# Recognition of a Chromatiaceae DUF2442 protein by an antibody Fv

The target was a DUF2442 domain-containing protein from Chromatiaceae.

Target sequence: MNIPKVQSAIPQEGHFLVVLFSNGKRKKYDINRLTEREMFLPLQNPAFFRNVSVEPGGHAVSWNSEIDISEYELWQNGEEMP

Starting heavy chain (HC) and light chain (LC), each numbered sequentially: VH: EVQLVQSGAEVKKPGSSVKVSCKASGGIFSKLDFSWVRQAPGQGLEWMGVIILIFGLANYAQKFQGRVTITADESTSTAYMELSSLRSEDTAVYYCARNIPELSVFAFLYWGQGTLVTVSS VL: NFMLTQPHSVSESPGKTVTISCTRSSGSIGDTYVQWYQQRPGSAPTTVIYENSNRPSGVPDRFSGSIDSSSNSASLTISGLKTEDEADYYCQSFTFEELIVVFGGGTKLTVL

Predicted structure:
């Protein structure tokens, strides 16, 4: 099976995203693994973090033109829902 | 243990509405997804719609769009399906079905016992 | 939208093997997952295969599922048939982009 695209993404407390993929699977992704990198520091702001959207075609989630996370990263490094 | 317990059988007149309940046990309710599937006498299974609670999403089969509403009540751990403008061809057994979070949304693993709805004059 | 086509009925003797096909009319069978449900008369469906080939706990290993991209189909295979396997069998898949679920028309399995 090819890597699925992002269908929906919703921010959760503790700086996690819950991501729904095009194959119907869900994963949670820990944003904190990225916020130590300078380009992702704005995601420490809760209001900014909550403003996530899915890019057309489901190839990424983004917060602005500079800050995005690919479907590959979300799929490969996301954890199965408990 | 996971259980889906549905409300009892109903007899309805054409033009009225029915609301079927599905009480869930096991798991964290807000992480669950519920689909409704019906089966007319002697016929196959027909999907009606879904509610995906963690995303706040509900979606319905085109055939039922405008007549069906699927909702949930977290305080009672109960999903609901309401079908309006009933016709005789809506006579069927109505099932609720769900997955577990590790599986795809439509990998129905657990089924309710079914609720017979009879629409007659 | 797509359709899933199953044979209307199949029959086989106890101890033998039967395969029930499920052919998808458009879009790739491999883009999402296929489930198989067993339904005995008067009972709710139960799940015998999920996500193409996995068995829920309690389903005997003589039930197996597979997909075949070249024929755009899924198959449920039941080996060592028992009389208790006599039931209706439904395949199911979905298009997730539109959140649409489709069931096959069902196959009545008779064990003679």
């Amino acid at each position: 099976m090819n890597i699925p695209k992002v269908q929906s993404a919703i921010p959760q407390e503790g700086h996690f995203l819950v991501v729904l993929f095009s194959n119907g699977k869900r994963k949670k992704y820990d944003i904190n693994r990225l916020t130590e990198r300078e380009m992702f520091l704005p995601l420490q702001n809760p209001a900014f973090f909550r403003n996530v959207s899915v890019e057309p075609g489901g190839h990424a989630v983004s917060w602005n033109s500079e800050i995005d996370i690919s479907e590959y990263e979300l799929w490969q490094n996301g954890e199965e829902m408990p | 243990e996971v259980q889906l317990v549905q409300s009892g059988a109903e007899v309805k007149k054409p033009g009225s509405s029915v609301k079927v309940s599905c009480k869930a046990s096991g798991g964290i309710f807000s992480k669950l997804d519920f689909s409704w599937v019906r089966q007319a006498p002697g016929q196959g299974l027909e999907w009606m719609g879904v509610i995906i609670l963690i995303f706040g999403l509900a979606n319905y089969a085109q055939k039922f769009q405008g007549r069906v509403t699927i909702t949930a009540d977290e305080s009672t751990s109960t999903a609901y399906m309401e079908l309006s403008s009933l016709r005789s061809e809506d006579t069927a057994v109505y099932y609720c079905a769900r997955n577990i979070p590790e599986l795809s949304v439509f990998a129905f693993l657990y089924w309710g016992q079914g609720t017979l709805v009879t629409v007659s004059s | 939208n797509f359709m899933l086509t199953q044979p209307h009925s199949v029959s086989e003797s106890p101890g033998k093997t039967v395969t029930i096909s499920c052919t998808r009319s458009s879009g790739s069978i491999g883009d999402t997952y296929v489930q198989w449900y067993q339904q005995r008369p008067g009972s709710a469906p139960t799940t015998v295969i999920y996500e193409n080939s996995n068995r829920p706990s309690g389903v005997p290993d003589r039930f197996s599922g597979s997909i075949d991209s070249s024929s755009n189909s899924a198959s449920l295979t039941i080996s060592g048939l028992k009389t208790e396997d006599e039931a209706d069998y439904y395949c199911q898949s979905f298009t997730f982009e539109e959140l649409i679920v489709v069931f096959g028309g069902g196959t009545k399995l008779t064990v003679l």

All structures and effects on binding were computed from a model's assessment of the interface, not measured.

## Around the target's Ser22 to Arg26 segment

The first variant combined HC p.Ser104Lys in CDR-H3 with LC p.Glu51Asp in CDR-L2 and was expected to reduce affinity greatly relative to the start, which remained the parent sequence. HC Ser104 had rested against target Gly24, and LC Glu51 had formed a salt bridge with target Lys25. The variant could not be placed reliably on the target. A long, positive lysine may have been unwelcome near target Lys25, and the shorter aspartate may have fallen short of that residue.

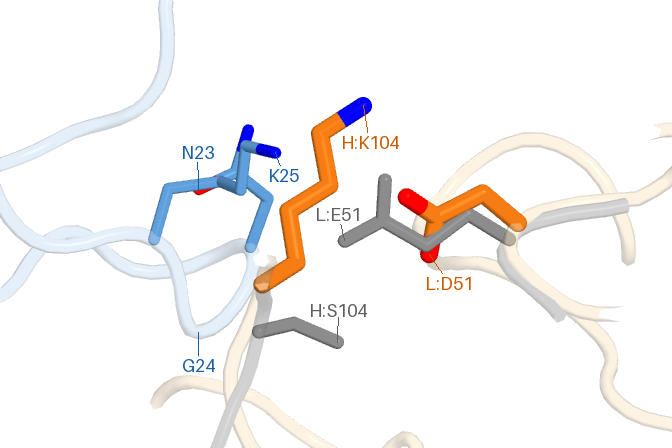
HC p.Ser104Lys and LC p.Glu51Asp are overlaid on the parent's pose, with old side chains in gray, new ones in orange and target Asn23, Gly24 and Lys25 in blue. Only one of the repeated predictions is pictured each time, with dashes for its possible hydrogen bonds; only those that persist from model to model count as bonds in the text.

In CDR-L1, LC p.Thr32Arg was expected to reduce affinity. The threonine had only grazed target Ser22, and the arginine variant had no dependable binding geometry. A long, charged side chain perhaps fitted poorly so near this target loop.

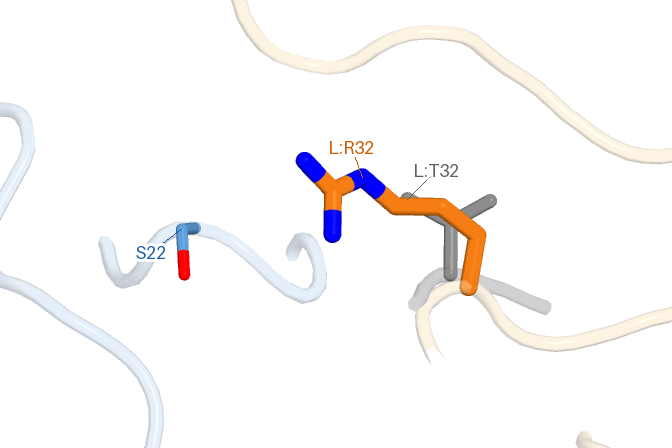
LC p.Thr32Arg is shown beside target Ser22.

LC p.Gly30Glu, in the same CDR, left predicted affinity essentially unchanged and was not kept. Neither residue touched the target consistently, which probably explained why the added size and charge were tolerated.

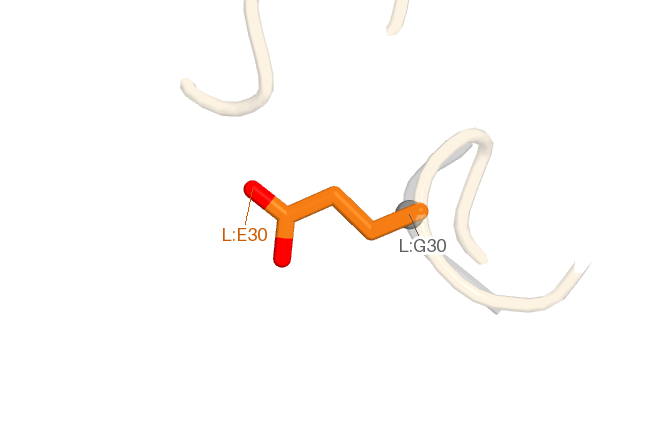
LC p.Gly30Glu is shown with no target residue near enough to draw.

Lower affinity was expected from HC p.Pro101Asp in CDR-H3 together with LC p.Tyr33Leu in CDR-L1. The proline had brushed target Arg26, Met81 and Pro82, while the tyrosine had lain against target Asn23 and Lys25. The new complex was too uncertain to interpret. Losing either the proline's restraint on the loop or the tyrosine's broad aromatic face could have been responsible.

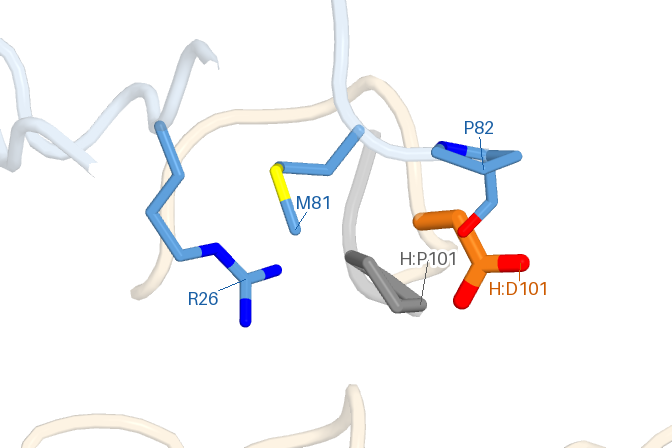
HC p.Pro101Asp appears with target Arg26, Met81 and Pro82.

Pairing HC p.Ile52Val in CDR-H2 with HC p.Val105Lys in CDR-H3 was expected to reduce affinity sharply. HC Ile52 had scarcely reached target Leu20, whereas HC Val105 had shared a backbone-to-backbone hydrogen bond with target Gly24. No trustworthy arrangement emerged for the variant. Valine favors the extended backbone suited to pairing with a strand, making its replacement the likelier cause, although neither change was examined alone.

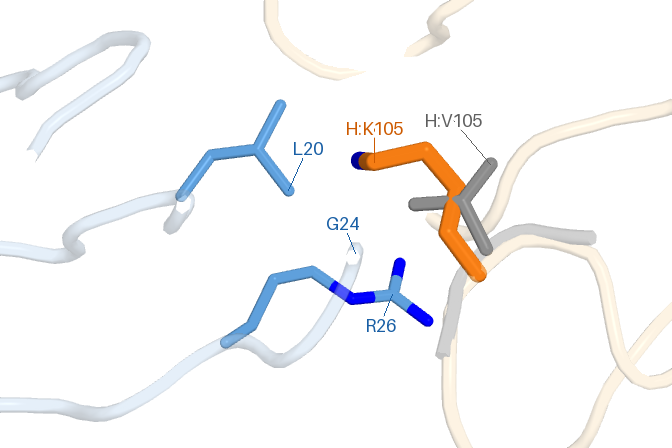
HC p.Val105Lys is overlaid on the parent's pose near target Leu20, Gly24 and Arg26.

LC p.Phe96Val in CDR-L3 was expected to enhance affinity greatly, and this variant became the parent sequence. Phenylalanine had packed against target Ser22; valine retained that contact and also met target Gln7 and Leu20. The smaller side chain thus reached more of the target, plausibly because its compact, branched shape let the loop settle against the neighboring strands.

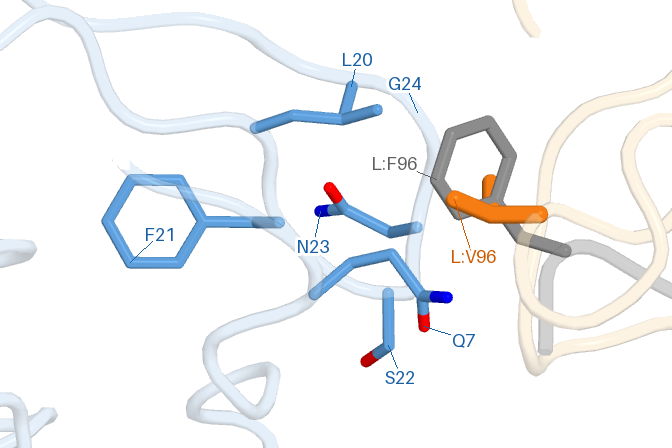
LC p.Phe96Val is shown with target Gln7 and Leu20 through Gly24.

## CDR-H1, CDR-H2 and the face of the target's sheet

A large reduction in affinity was expected from HC p.Asp33Gly in CDR-H1. The aspartate had formed a salt bridge with target Arg26, and without it the Fv had no well-defined position on the target. As a lone change, this argued for the importance of the charge pair, though glycine may also have loosened the backbone.

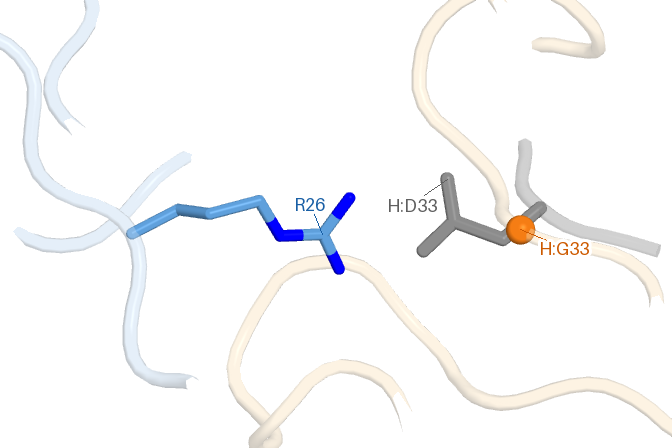
HC p.Asp33Gly is drawn next to target Arg26.

The variant carrying HC p.Phe55Asn in CDR-H2 and LC p.Phe94Ser in CDR-L3 was expected to have much lower affinity. HC Phe55 had covered target Ser8, Ile10, Val18, Leu20 and Arg26, and LC Phe94 had leaned on target Gly24 in the current parent. Contacts for the replacements could not be assigned reliably. Small polar groups presumably made poor substitutes for the rings, especially over the sheet's largely hydrophobic patch.

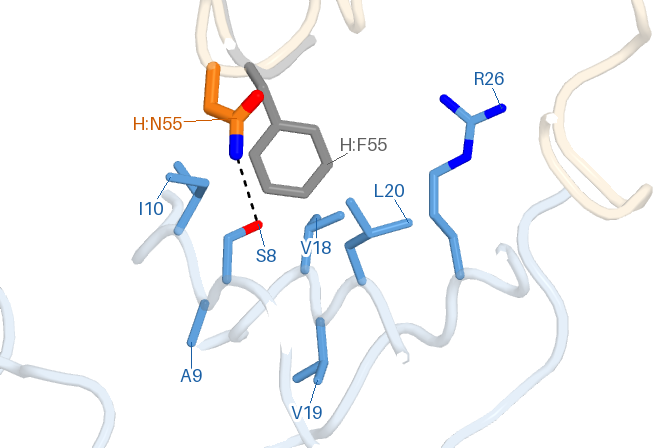
HC p.Phe55Asn is shown with target Ser8 through Ile10, Val18 through Leu20, and Arg26.

HC p.Phe55Met with HC p.Val105Ser was also expected to reduce affinity severely. Methionine preserved the ring's contacts except that with target Arg26. Serine kept the backbone hydrogen bond to target Gly24 but lost valine's packing against the same arginine. Elsewhere, LC Phe94 left target Gly24, while HC Pro101 gained a backbone hydrogen bond to target Arg26 and contact with target Met81. These gains did not compensate, suggesting that nonpolar packing around the arginine mattered alongside hydrogen bonding.

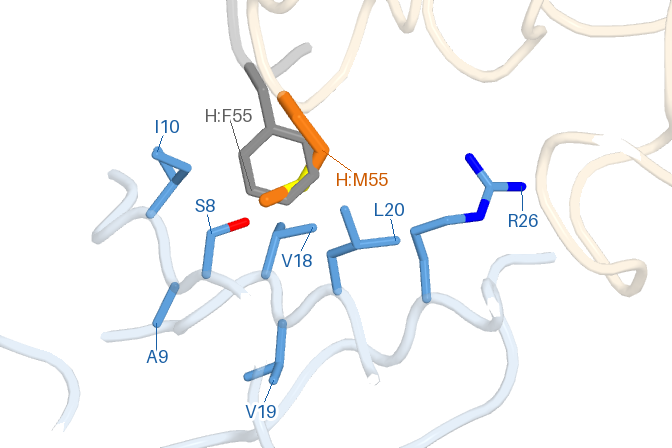
HC p.Phe55Met appears among target residues including Ser8, Ile10, Val18, Leu20 and Arg26.

At the adjacent CDR-H2 position, HC p.Ile54Pro was expected to reduce affinity. Isoleucine had sat against target Val18, whereas proline only skimmed target Ile10 and Arg26. The loss of a hydrophobic contact was a likely cause, perhaps compounded by proline's restricted backbone.

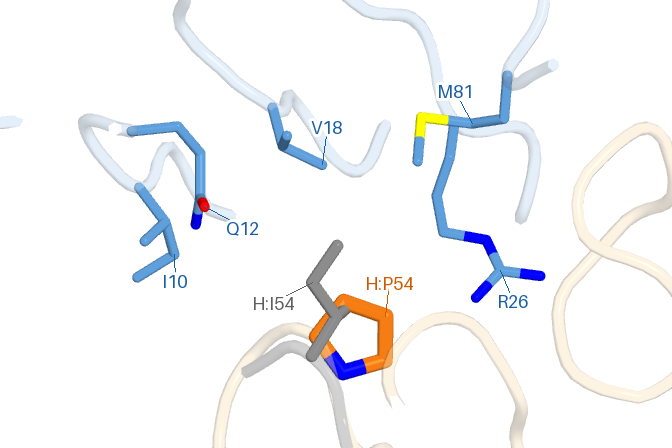
HC p.Ile54Pro is shown with target Ile10, Gln12, Val18, Arg26 and Met81.

No appreciable shift in affinity was expected from HC p.Ile52Leu plus LC p.Asp31Glu in CDR-L1, and the parent sequence stood. At HC position 52, a faint contact with target Arg26 gave way to one with target Leu20. Either acid at LC position 31 just reached target Ser22 and Asn23. Both changes conserved the chemistry of marginal positions, consistent with the neutral result.

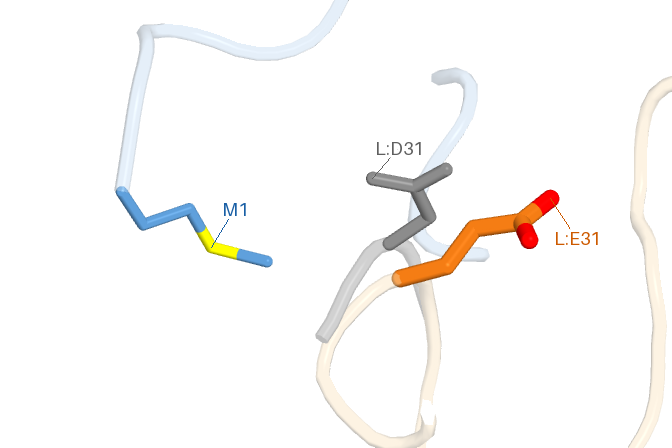
LC p.Asp31Glu is drawn with target Met1.

## CDR-L3 and its neighbors at the target's turn

Together, LC p.Thr32Asn and LC p.Val96Leu were expected to reduce affinity greatly. LC Thr32 had packed against target Asn23 in this parent, but asparagine made only glancing contact with target Ser22. Leucine kept valine's contacts with target Gln7, Leu20 and Ser22, adding packing against target Gly24 and a backbone hydrogen bond to target Gln7. The contacts did not readily explain so large a decline; either the lost threonine packing or leucine's extra bulk may have contributed.

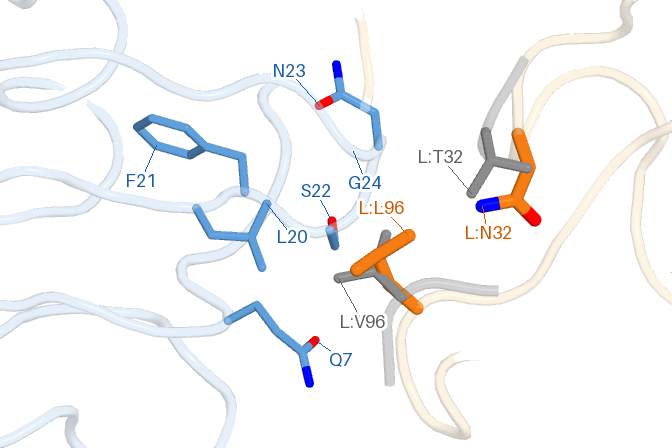
LC p.Val96Leu and LC p.Thr32Asn appear with target Gln7 and Leu20 through Gly24.

LC p.Val96Tyr alone brought a steep fall in expected affinity. Where valine had nestled against target Gln7, Leu20 and Ser22, tyrosine yielded no credible model of the complex. Taken with the phenylalanine and leucine variants, this suggested a site best filled by a small hydrophobic side chain.

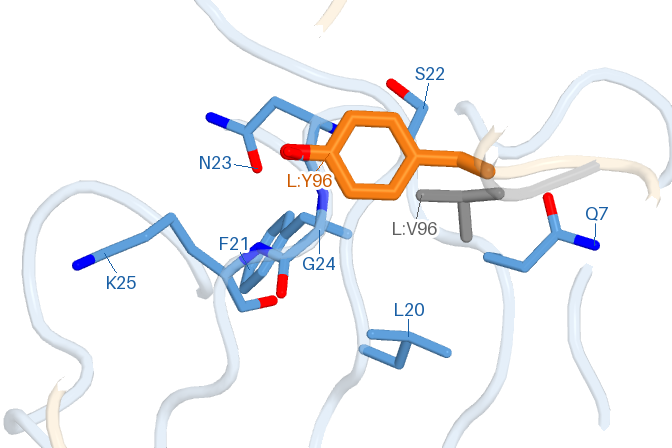
LC p.Val96Tyr is overlaid on the parent's pose beside target Gln7 and Leu20 through Lys25.

Combining HC p.Ser104Ile with LC p.Phe94Leu was expected to reduce affinity by a wide margin. Isoleucine extended serine's contact with target Gly24 to target Lys25, and leucine met target Asn23 where phenylalanine had met target Gly24. Nearby, LC Thr32 traded its packing against target Asn23 for a hydrogen bond to that residue's backbone, and LC Glu97 gained a backbone-to-backbone hydrogen bond with target Ser22. LC Tyr33, however, lost both target Asn23 and Lys25. Either change may have shifted the light chain into a less favorable position.

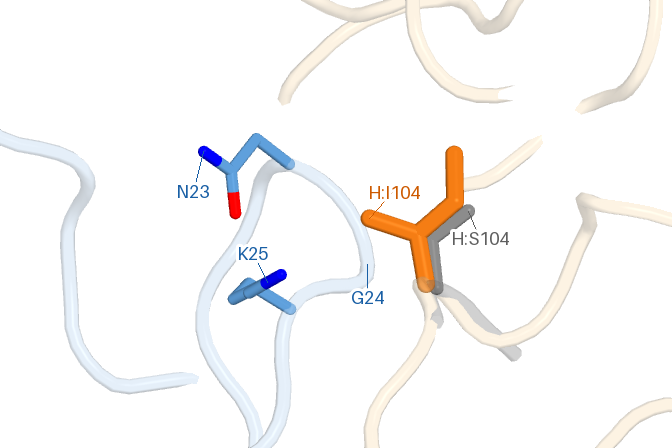
HC p.Ser104Ile is shown with target Asn23, Gly24 and Lys25.

## The heavy chain around target Arg26 and the C-terminal tail

HC p.Lys31Tyr in CDR-H1 and HC p.Glu102Gln in CDR-H3 were jointly expected to enhance affinity, and both entered the parent sequence. Lysine had only brushed target Arg26 and Pro82, whereas tyrosine lay against target Met81 and Pro82. Glutamine kept glutamate's backbone hydrogen bond to target Lys25, and added packing against target Glu80 and a hydrogen bond to the backbone of target Met81. LC Val96 also gained contact with target Asn23.

An aromatic ring plausibly suited the nonpolar end of the tail. A neutral amide, unlike a carboxylate, could donate hydrogen bonds and approach target Glu80 without repulsion. The share owed to each change remained unknown.

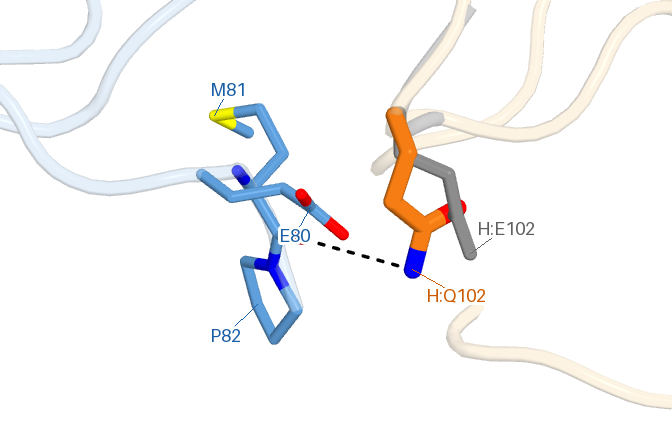
HC p.Glu102Gln is drawn with target Glu80, Met81 and Pro82.

Affinity was expected to drop sharply with HC p.Tyr31Leu and HC p.Asp33Trp. Leucine retained target Met81 and gained a backbone hydrogen bond to target Arg26, but lost target Pro82. Tryptophan replaced the salt bridge to target Arg26 with packing against target Leu20. Among other shifts, HC Ile54 and HC Phe55 both lost target Val18. The earlier glycine variant pointed to the missing salt bridge as a probable cause, though this pair did not isolate it.

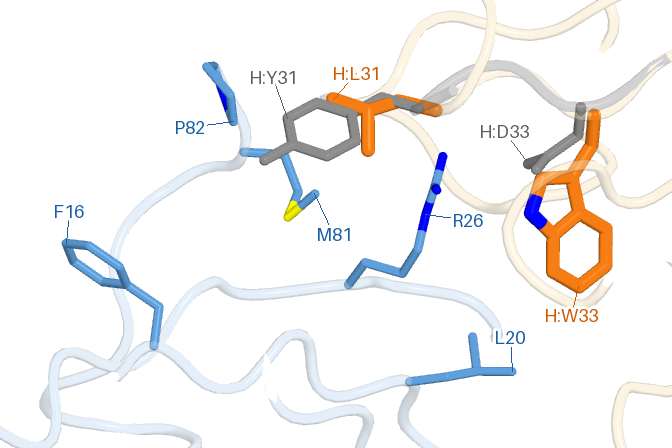
HC p.Tyr31Leu and HC p.Asp33Trp appear with target Phe16, Leu20, Arg26, Met81 and Pro82.

HC p.Ala58Ile in CDR-H2 with HC p.Asn99Ser in CDR-H3 was expected to enhance affinity, and both changes were kept. Neither residue at HC position 58 contacted the target consistently, and both at HC position 99 merely grazed target Arg26. The differences lay elsewhere: HC Phe55 reached target Val19, the backbone of HC Ile100 hydrogen-bonded to target Arg26, and HC Gln102 bonded to the backbone of target Pro82, while LC Val96 lost target Asn23. The benefit therefore seemed indirect, perhaps through adjusted loop conformations, and could not be assigned to either change.

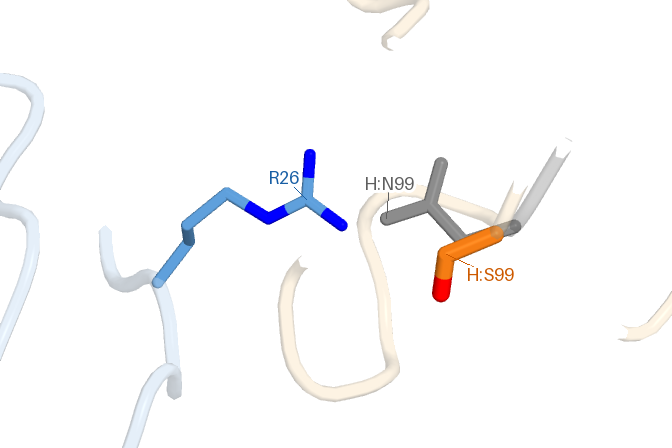
HC p.Asn99Ser is shown beside target Arg26.

## The interface as a whole

This last variant was the best overall, with a predicted affinity far above that of the start. It carried LC p.Phe96Val, HC p.Lys31Tyr, HC p.Glu102Gln, HC p.Ala58Ile and HC p.Asn99Ser.

Final sequence: VH: EVQLVQSGAEVKKPGSSVKVSCKASGGIFSYLDFSWVRQAPGQGLEWMGVIILIFGLINYAQKFQGRVTITADESTSTAYMELSSLRSEDTAVYYCARSIPQLSVFAFLYWGQGTLVTVSS VL: NFMLTQPHSVSESPGKTVTISCTRSSGSIGDTYVQWYQQRPGSAPTTVIYENSNRPSGVPDRFSGSIDSSSNSASLTISGLKTEDEADYYCQSFTVEELIVVFGGGTKLTVL

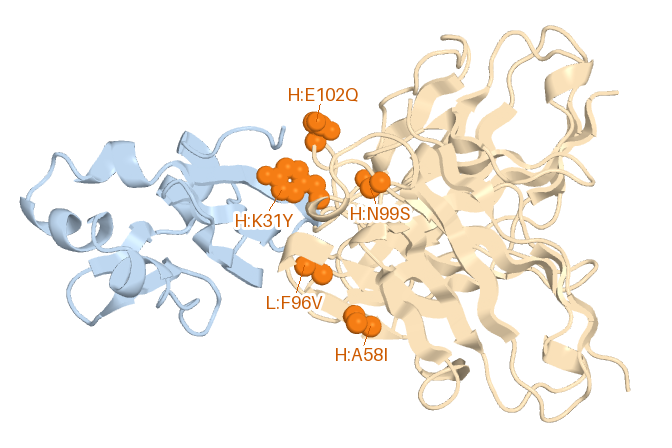
The whole final complex is shown with the target in pale blue, the Fv in pale orange and the side chains that differ from the start as orange spheres.

The predictions favored a binder that laid its CDR-H3 backbone along target Gly24 to Arg26 and met that strand's positive charges with acids: HC Asp33 for target Arg26 and, on less direct evidence, LC Glu51 for target Lys25. They also favored hydrophobic cover over the sheet, from HC Ile54 and the ring of HC Phe55, and a compact valine at LC position 96 against target Gln7, Leu20 and Ser22.

Evidence from paired changes supported an aromatic HC Tyr31 and a neutral HC Gln102 at the target's tail, with HC Ile58 and HC Ser99 possibly helping indirectly. It likewise supported keeping a rigid HC Pro101, a small HC Ser104, a branched HC Val105 and the rings of LC Tyr33 and LC Phe94.

The predictions disfavored removing the acid at HC position 33, proline at HC position 54, bulky residues at LC position 96, and long positive side chains near target Ser22 to Gly24. Added contacts did not by themselves raise expected affinity; the favored variants gained theirs while preserving the salt bridges and the main hydrophobic packing.